# Design review: a minibinder for the probable Fe(2+)-trafficking protein of Nitrosomonas eutropha

The surface this binder covers on the probable Fe(2+)-trafficking protein has three parts: a loop rich in prolines and aromatic residues, a neighbouring helix, and a patch where another loop runs into a helix bearing positive charges. The 63-residue minibinder lays two helices across them.

Target sequence: MARNVQCIKLGCEAEGLDFPPYPGELGKRIFENVSREAWGQWIKHQTMLVNEMRLSMADIKARKYLATQMEAYFFGEGAEQPVGYVPPEK

Starting binder: MEDLSKKEKEIIAALAILFLQNYNTLMEIRSKLSGEEKKRFKEIYEIMTKIAEKLEKELEEED

This is the structural model for those sequences.
């Protein structure tokens, strides 16, 4: 059941996840474009943000902040993008 | 049976999202699960996905 993805964070083909790790469209996008290794890197980064900023995962504002950081981590500054590019969602 | 409060929705949504974020790793660590155990965990995964989607939408609308 191993599947590979073109991992946008690592810049190469790598083993993908077996299940979307987040709900909704962002979760699907991660499932299709982010490797198991890159997801693990995000989890470490998220833990650091939670600890340093003293975020509460029960607080929806904190979760929205983390989701924005997650999207940027994989698809924003962490992925190749043209100067002036704004993530789509109109 | 009662409607969930906003606080209860926030906590349940947080738990569902944390479960989803760690599910792939959890299943990898427990690689020796039986087929029946894997089926049971997949059912839980599907339920948690639905809970997270529903409650996050409801919490956003209550803002």
């Amino acid at each position: 059941m191993a599947r590979n993805v073109q991992c946008i964070k690592l810049g190469c083909e790598a083993e993908g996840l077996d299940f979307p790790p987040y709900p909704g469209e962002l979760g699907k996008r991660i499932f299709e474009n982010v490797s198991r290794e890159a997801w693990g890197q995000w989890i470490k980064h998220q833990t650091m943000l939670v600890n340093e900023m003293r975020l509460s995962m029960a607080d929806i504002k904190a979760r929205k902040y983390l989701a924005t950081q997650m999207e940027a981590y994989f698809f924003g500054e962490g992925a190749e993008q043209p100067v002036g590019y704004v993530p789509p969602e109109k | 049976m009662e409607d969930l409060s906003k606080k209860e929705k926030e906590i349940i949504a947080a738990l569902a999202i944390l479960f989803l974020q760690n599910y792939n790793t959890l299943m990898e660590i427990r690689s020796k699960l039986s087929g029946e155990e894997k089926k049971r965990f997949k059912e839980i995964y599907e339920i948690m996905t639905k809970i997270a989607e529903k409650l996050e939408k409801e919490l956003e609308e209550e803002d």

All structures and binding outcomes here are computed predictions, and none has been measured. Each variant is made from the current lead, initially the starting binder, and mutations always refer to the binder.

## The aromatic loop and the charged edges

In the Y45R/K57A variant, the predicted interaction with the target is weakened. Tyr45, on the binder's second helix, rests against target Phe19 and hydrogen-bonds to the backbone of target Pro20. Arginine keeps only the Phe19 contact. Since binder position 57 makes no steady contact, the missing bond is the likelier cause.

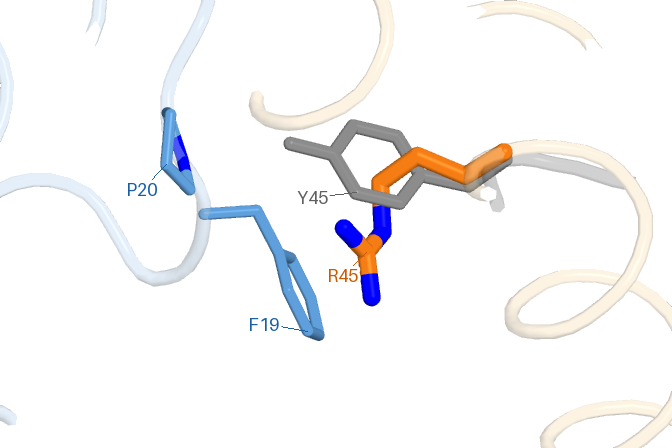
Y45R beside target Phe19 and Pro20, with the old side chain gray, the new one orange and target residues blue. The close-ups each come from a single predicted structure, whose polar contacts are dashed; the discussion ignores those that don't recur across predictions.

For I11Y/E60A, the computed result is parity with the current lead, which stays. On the binder's first helix, Tyr11 gains contact with target Ala58, while on the second, Ala60 largely gives up target Lys64. These changes may offset each other, or both may matter little.

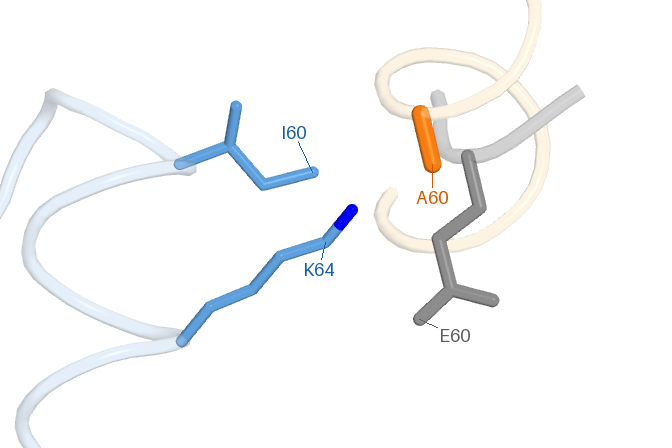
E60A beside target Ile60 and Lys64.

For this binder, E10V/E60W is predicted to be binding-neutral, and it is not kept. Binder Val10 retains a backbone hydrogen bond to target Arg63. The tryptophan spreads beyond target Lys64 to Ile60, Ala67 and Pro82 through Gly84, but binder Gln21 loses its backbone bonds, so the added surface may come at a cost.

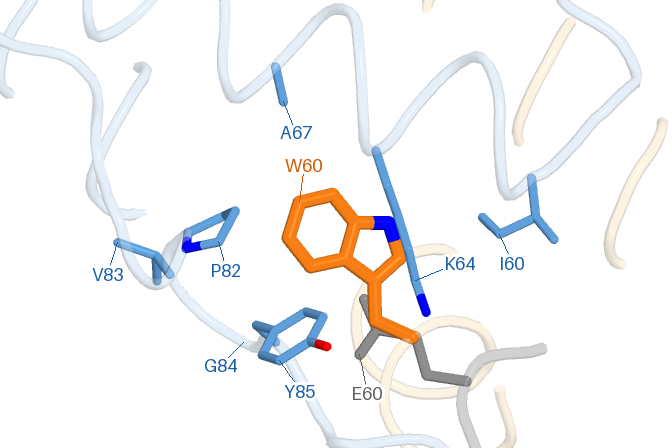
E60W with target Ile60, Lys64, Ala67 and Pro82 through Tyr85.

The K6R/E28R variant is expected to bind better and becomes the current lead. On the first helix, binder Glu28 forms a salt bridge with target Arg36. Arginine pairs with target Glu15 instead and lies against Arg36 despite their like charges, while binder Asn24 gains a backbone bond to that same arginine. Binder Arg6 only grazes target Ile60, so position 28 probably contributes more.

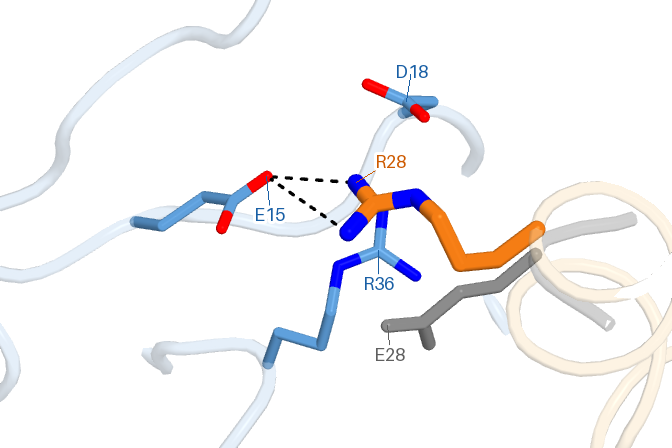
E28R among target Glu15, Asp18 and Arg36.

The I17Y/D63F mutations compromise predicted affinity. Binder Ile17, midway along the first helix, touches target Tyr22, and tyrosine also reaches target Pro23 and Arg63. However, binder Gln21, Ala52 and Leu59 each lose packing, suggesting that the ring disturbs the surrounding fit. The binder's terminal Phe63 finds no steady partner.

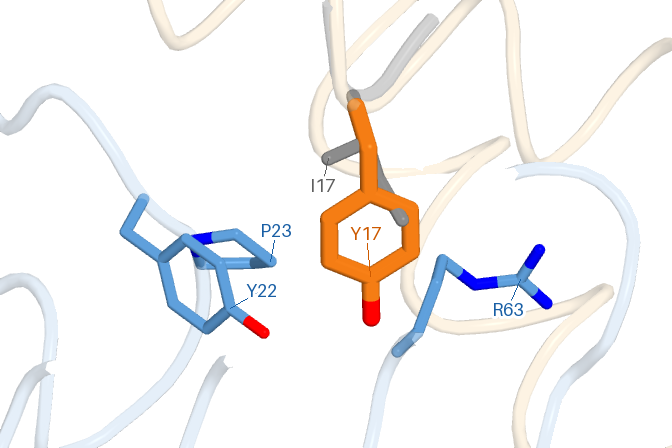
I17Y beside target Tyr22, Pro23 and Arg63.

## The Arg63 patch and the loop prolines

In the E10N/K42I variant, the modelled interaction is strengthened, and both mutations carry forward. Binder Glu10 sits near the like charge of target Asp59. Asparagine removes that pairing, contacts target Ala58, and hydrogen-bonds to target Arg63 and the Ile60 backbone. On the binder's second helix, Ile42 settles against target Phe19, which lysine only skims. Either the polar fit or the hydrophobic cover could explain the gain.

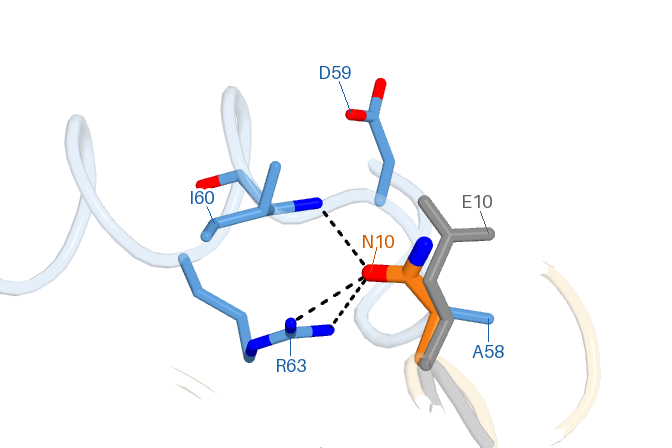
E10N among target Ala58, Asp59, Ile60 and Arg63.

For D3G/T49M, the computed result is a gain over the current lead, which it replaces. Thr49 on the binder's second helix hardly reaches target Pro23, whereas the longer, flexible methionine lies against both Tyr22 and Pro23. This nonpolar contact is the likely source, since binder position 3 has no steady contact before or after.

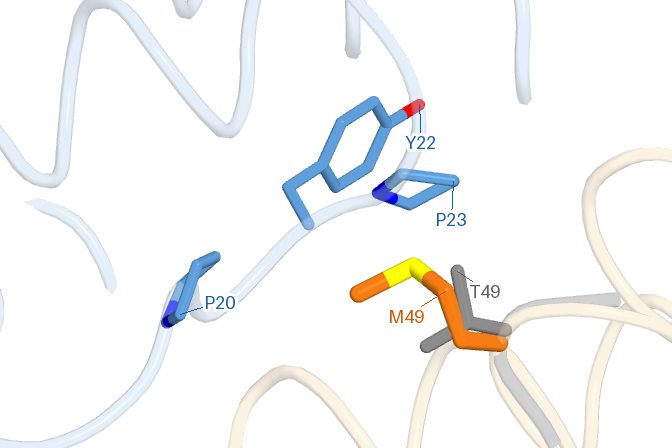
T49M beside target Pro20, Tyr22 and Pro23.

For this binder, A14G/Y45R is modelled as binding-neutral, leaving the current lead in place. Glycine gives up most of binder Ala14's contact with target Met57. This time binder Arg45 keeps both the target Phe19 contact and the Pro20 backbone bond, which may be why it is tolerated here.

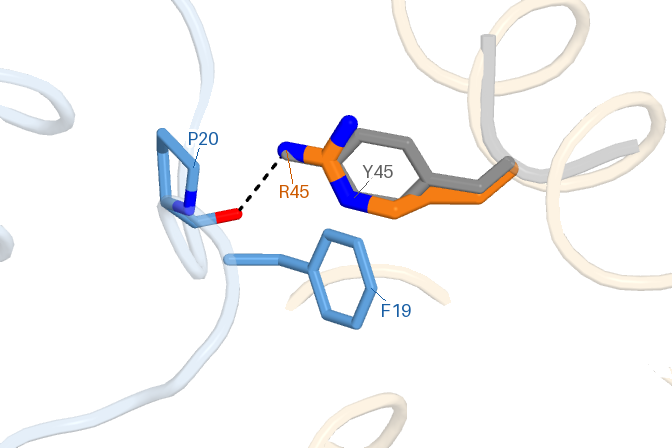
Y45R beside target Phe19 and Pro20.

The N10D/A14G variant is expected to bind about equally and is not adopted. Binder Asp10, similar in shape to asparagine, keeps the bond to the target's Ile60 backbone and forms a salt bridge with target Arg63. Negative charge therefore seems acceptable here on a short side chain. Binder Gly14 again loosens contact with target Met57.

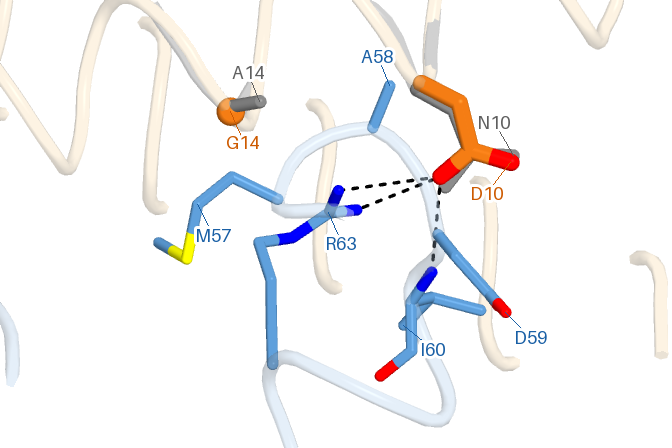
N10D/A14G with target Met57 through Ile60 and Arg63.

The N10Q/A14Q/N24K mutations severely compromise predicted affinity. Binder Gln10, one methylene longer than asparagine, loses its hydrogen bonds, while binder Gln14 adds contact with target Ala58. Binder Asn24 nestles against target Leu17 and Phe19 and bonds to the Asp18 and Phe19 backbone, and lysine keeps none of this. Losing the two asparagines probably does the damage, in unknown shares.

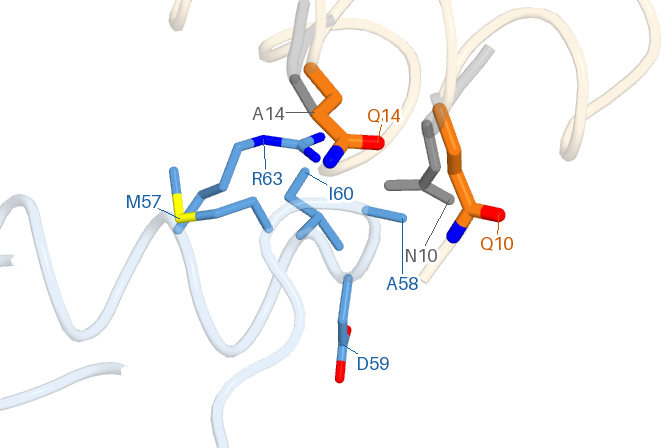
N10Q/A14Q with target Met57 through Ile60 and Arg63.

In the N10L/Y23W variant, the predicted interaction is greatly weakened. Binder Leu10 touches target Ile60 and retains its backbone bond to target Arg63, but its side chain cannot hydrogen-bond. Binder Glu60 also loses its salt bridge with target Lys64. Binder Trp23 meets target Phe19 as tyrosine does, so leucine is the stronger suspect, though the larger ring is not cleared.

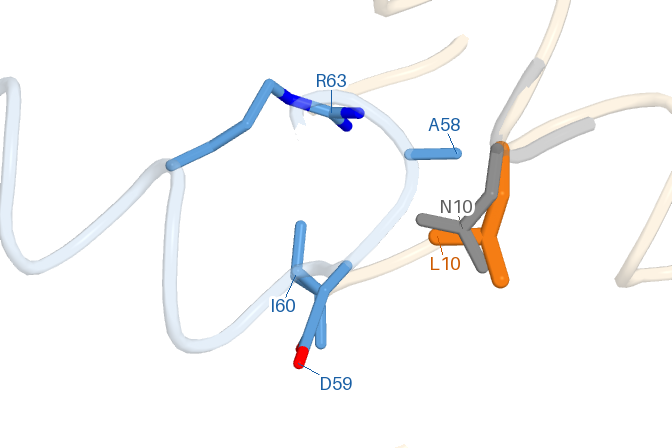
N10L among target Ala58, Asp59, Ile60 and Arg63.

For E37D/Y45A, the computed result is a loss relative to the current lead. Binder position 37 has no steady target contact. Binder Ala45 still touches target Phe19 but cannot bond to the Pro20 backbone. Across the variants at position 45, the outcome follows that bond, suggesting that it matters.

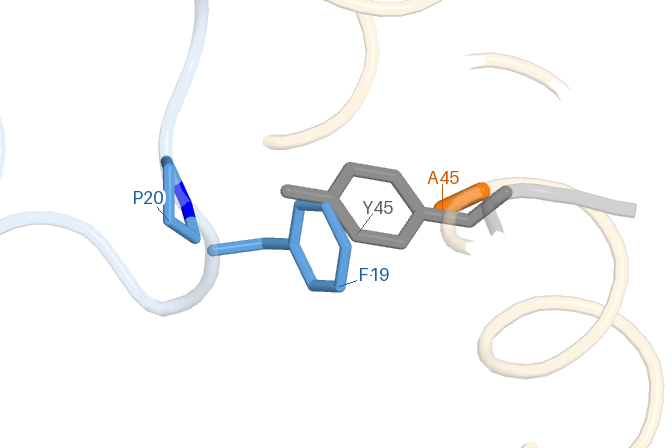
Y45A beside target Phe19 and Pro20.

## The Trp39 helix and its flanks

For this binder, N10L/Q21M greatly hinders predicted binding. Gln21 on the binder's first helix lies against target Tyr22, Trp39 and Ile43, hydrogen-bonds to Gln46, and makes backbone bonds with Pro21 and Trp39. Methionine offers only packing, against target Gln46 and Met57. Binder Leu10 also makes no hydrogen bonds and the binder shifts on the target, plausibly because two polar anchors go together.

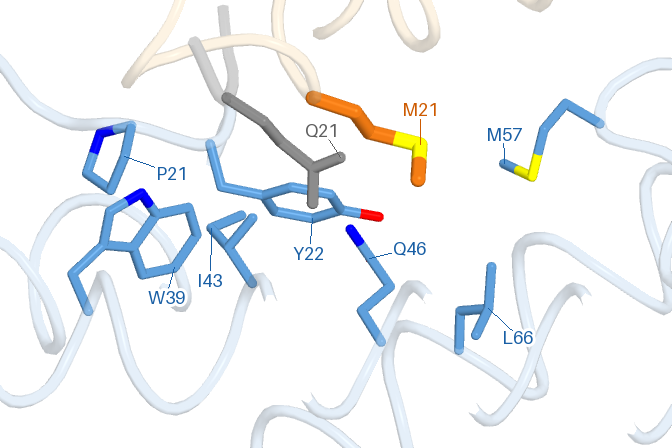
Q21M among target Pro21, Tyr22, Trp39, Ile43, Gln46 and Met57.

The R28H/E56W variant is expected to bind far worse. Binder His28 loses arginine's salt bridges to target Glu15 and Asp18. On the binder's second helix, Trp56 lies against target Arg63 and Lys64 but forfeits glutamate's salt bridge to Arg63. Binder Asn10 also loses its bond to target Ile60. Added bulk apparently cannot replace these polar contacts.

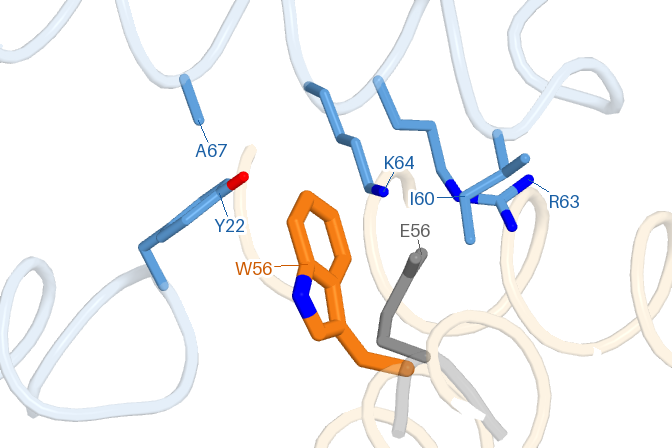
E56W with target Tyr22, Ile60, Arg63, Lys64 and Ala67.

The Y23F/K32G/E61A mutations slightly boost predicted affinity and join the current lead. Binder Phe23 keeps tyrosine's contact with target Phe19, so the hydroxyl appears dispensable. Binder positions 32, in the connecting loop, and 61, on the second helix, have no steady partner. The contacts do not explain this small gain.

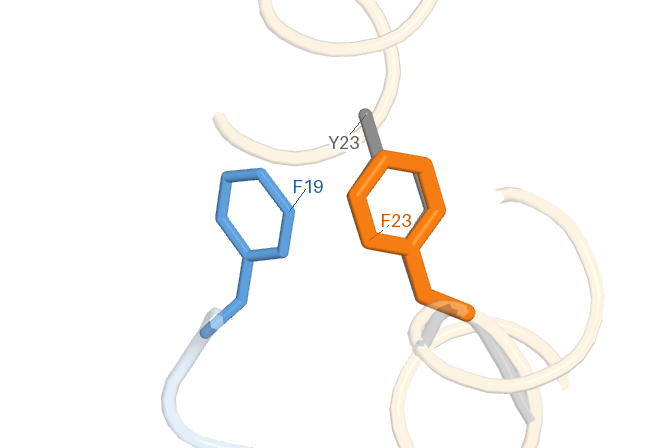
Y23F beside target Phe19.

In the A14Q/R28Y/A52F variant, the modelled interaction is preserved, and the current lead stays. Binder Tyr28 keeps contact with target Arg36 but loses the Glu15 salt bridge. Binder Gln14 adds target Ala58, and binder Phe52 closes onto target Pro23. The extra packing may compensate for the lost charge pair.

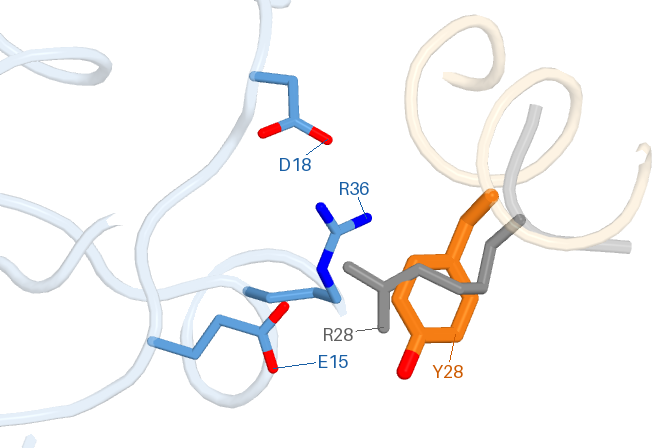
R28Y among target Glu15, Asp18 and Arg36.

For L20Y/Q21M, the computed result is a loss relative to the current lead. Binder Tyr20 covers target Tyr22 and Pro23, where leucine only brushes the loop. Binder Met21 keeps target Trp39 and Ile43 but loses the bonds to Gln46 and Pro21. Both Met21 variants fare worse, which points to a need for the glutamine amide, although neither isolates it.

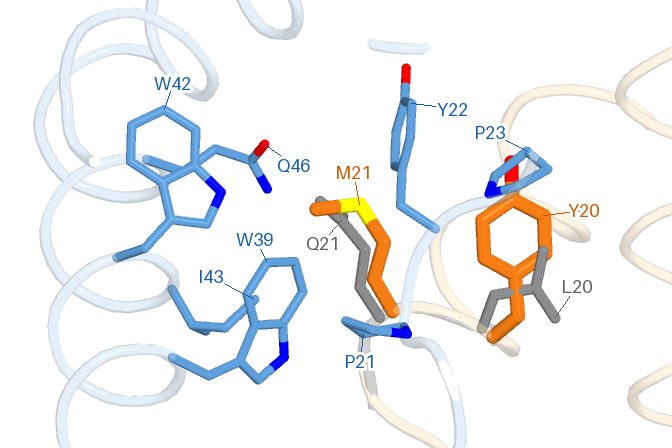
L20Y/Q21M with target Pro21 through Pro23, Trp39, Trp42, Ile43 and Gln46.

## The whole interface

The best design carries D3G/K6R/E10N/Y23F/E28R/K32G/K42I/T49M/E61A. It is predicted to bind far better than the starting binder, with a confidently modelled interface.

Final sequence: MEGLSRKEKNIIAALAILFLQNFNTLMRIRSGLSGEEKKRFIEIYEIMMKIAEKLEKELEAED

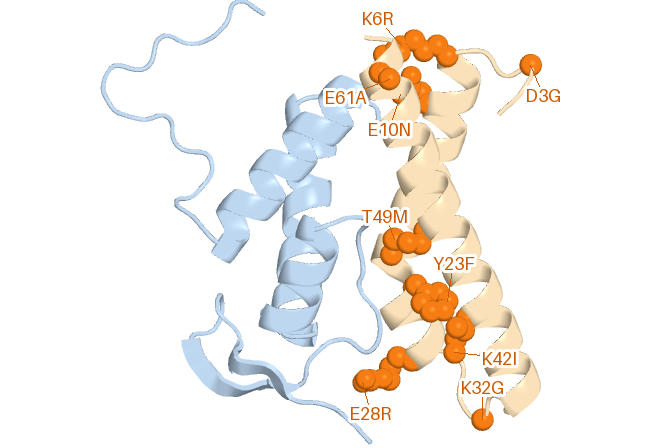
The final complex, with the target pale blue, the binder pale orange and side chains that differ from the start as orange spheres.

The predictions favor polar side chains of the right length along the binder's first helix, though these preferences are inferred from combined mutations. Position 10 suits asparagine or aspartate, which bond to the target's Ile60 backbone. Binder Gln21 reaches target Gln46, and binder Asn24 holds the backbone of target Asp18 and Phe19.

Around these anchors, the predictions favor nonpolar cover: binder Phe23 and Ile42 on target Phe19, binder Ile17 on target Tyr22, and binder Met49 across target Tyr22 and Pro23. Binder position 45 does best with a long hydrogen-bond donor, such as tyrosine, that reaches target Pro20. At the edges, binder Arg28 pairs with target Glu15 and binder Glu56 with target Arg63, although tyrosine at 28 is tolerated alongside added packing.

Variants predicted to bind worse argue against leucine or glutamine at binder position 10, tyrosine at 17, methionine at 21, lysine at 24, alanine at 45, and removing both edge salt bridges together. Binder positions 14 and 60 appear permissive. Extra packing looks most useful where it leaves the hydrogen bonds intact.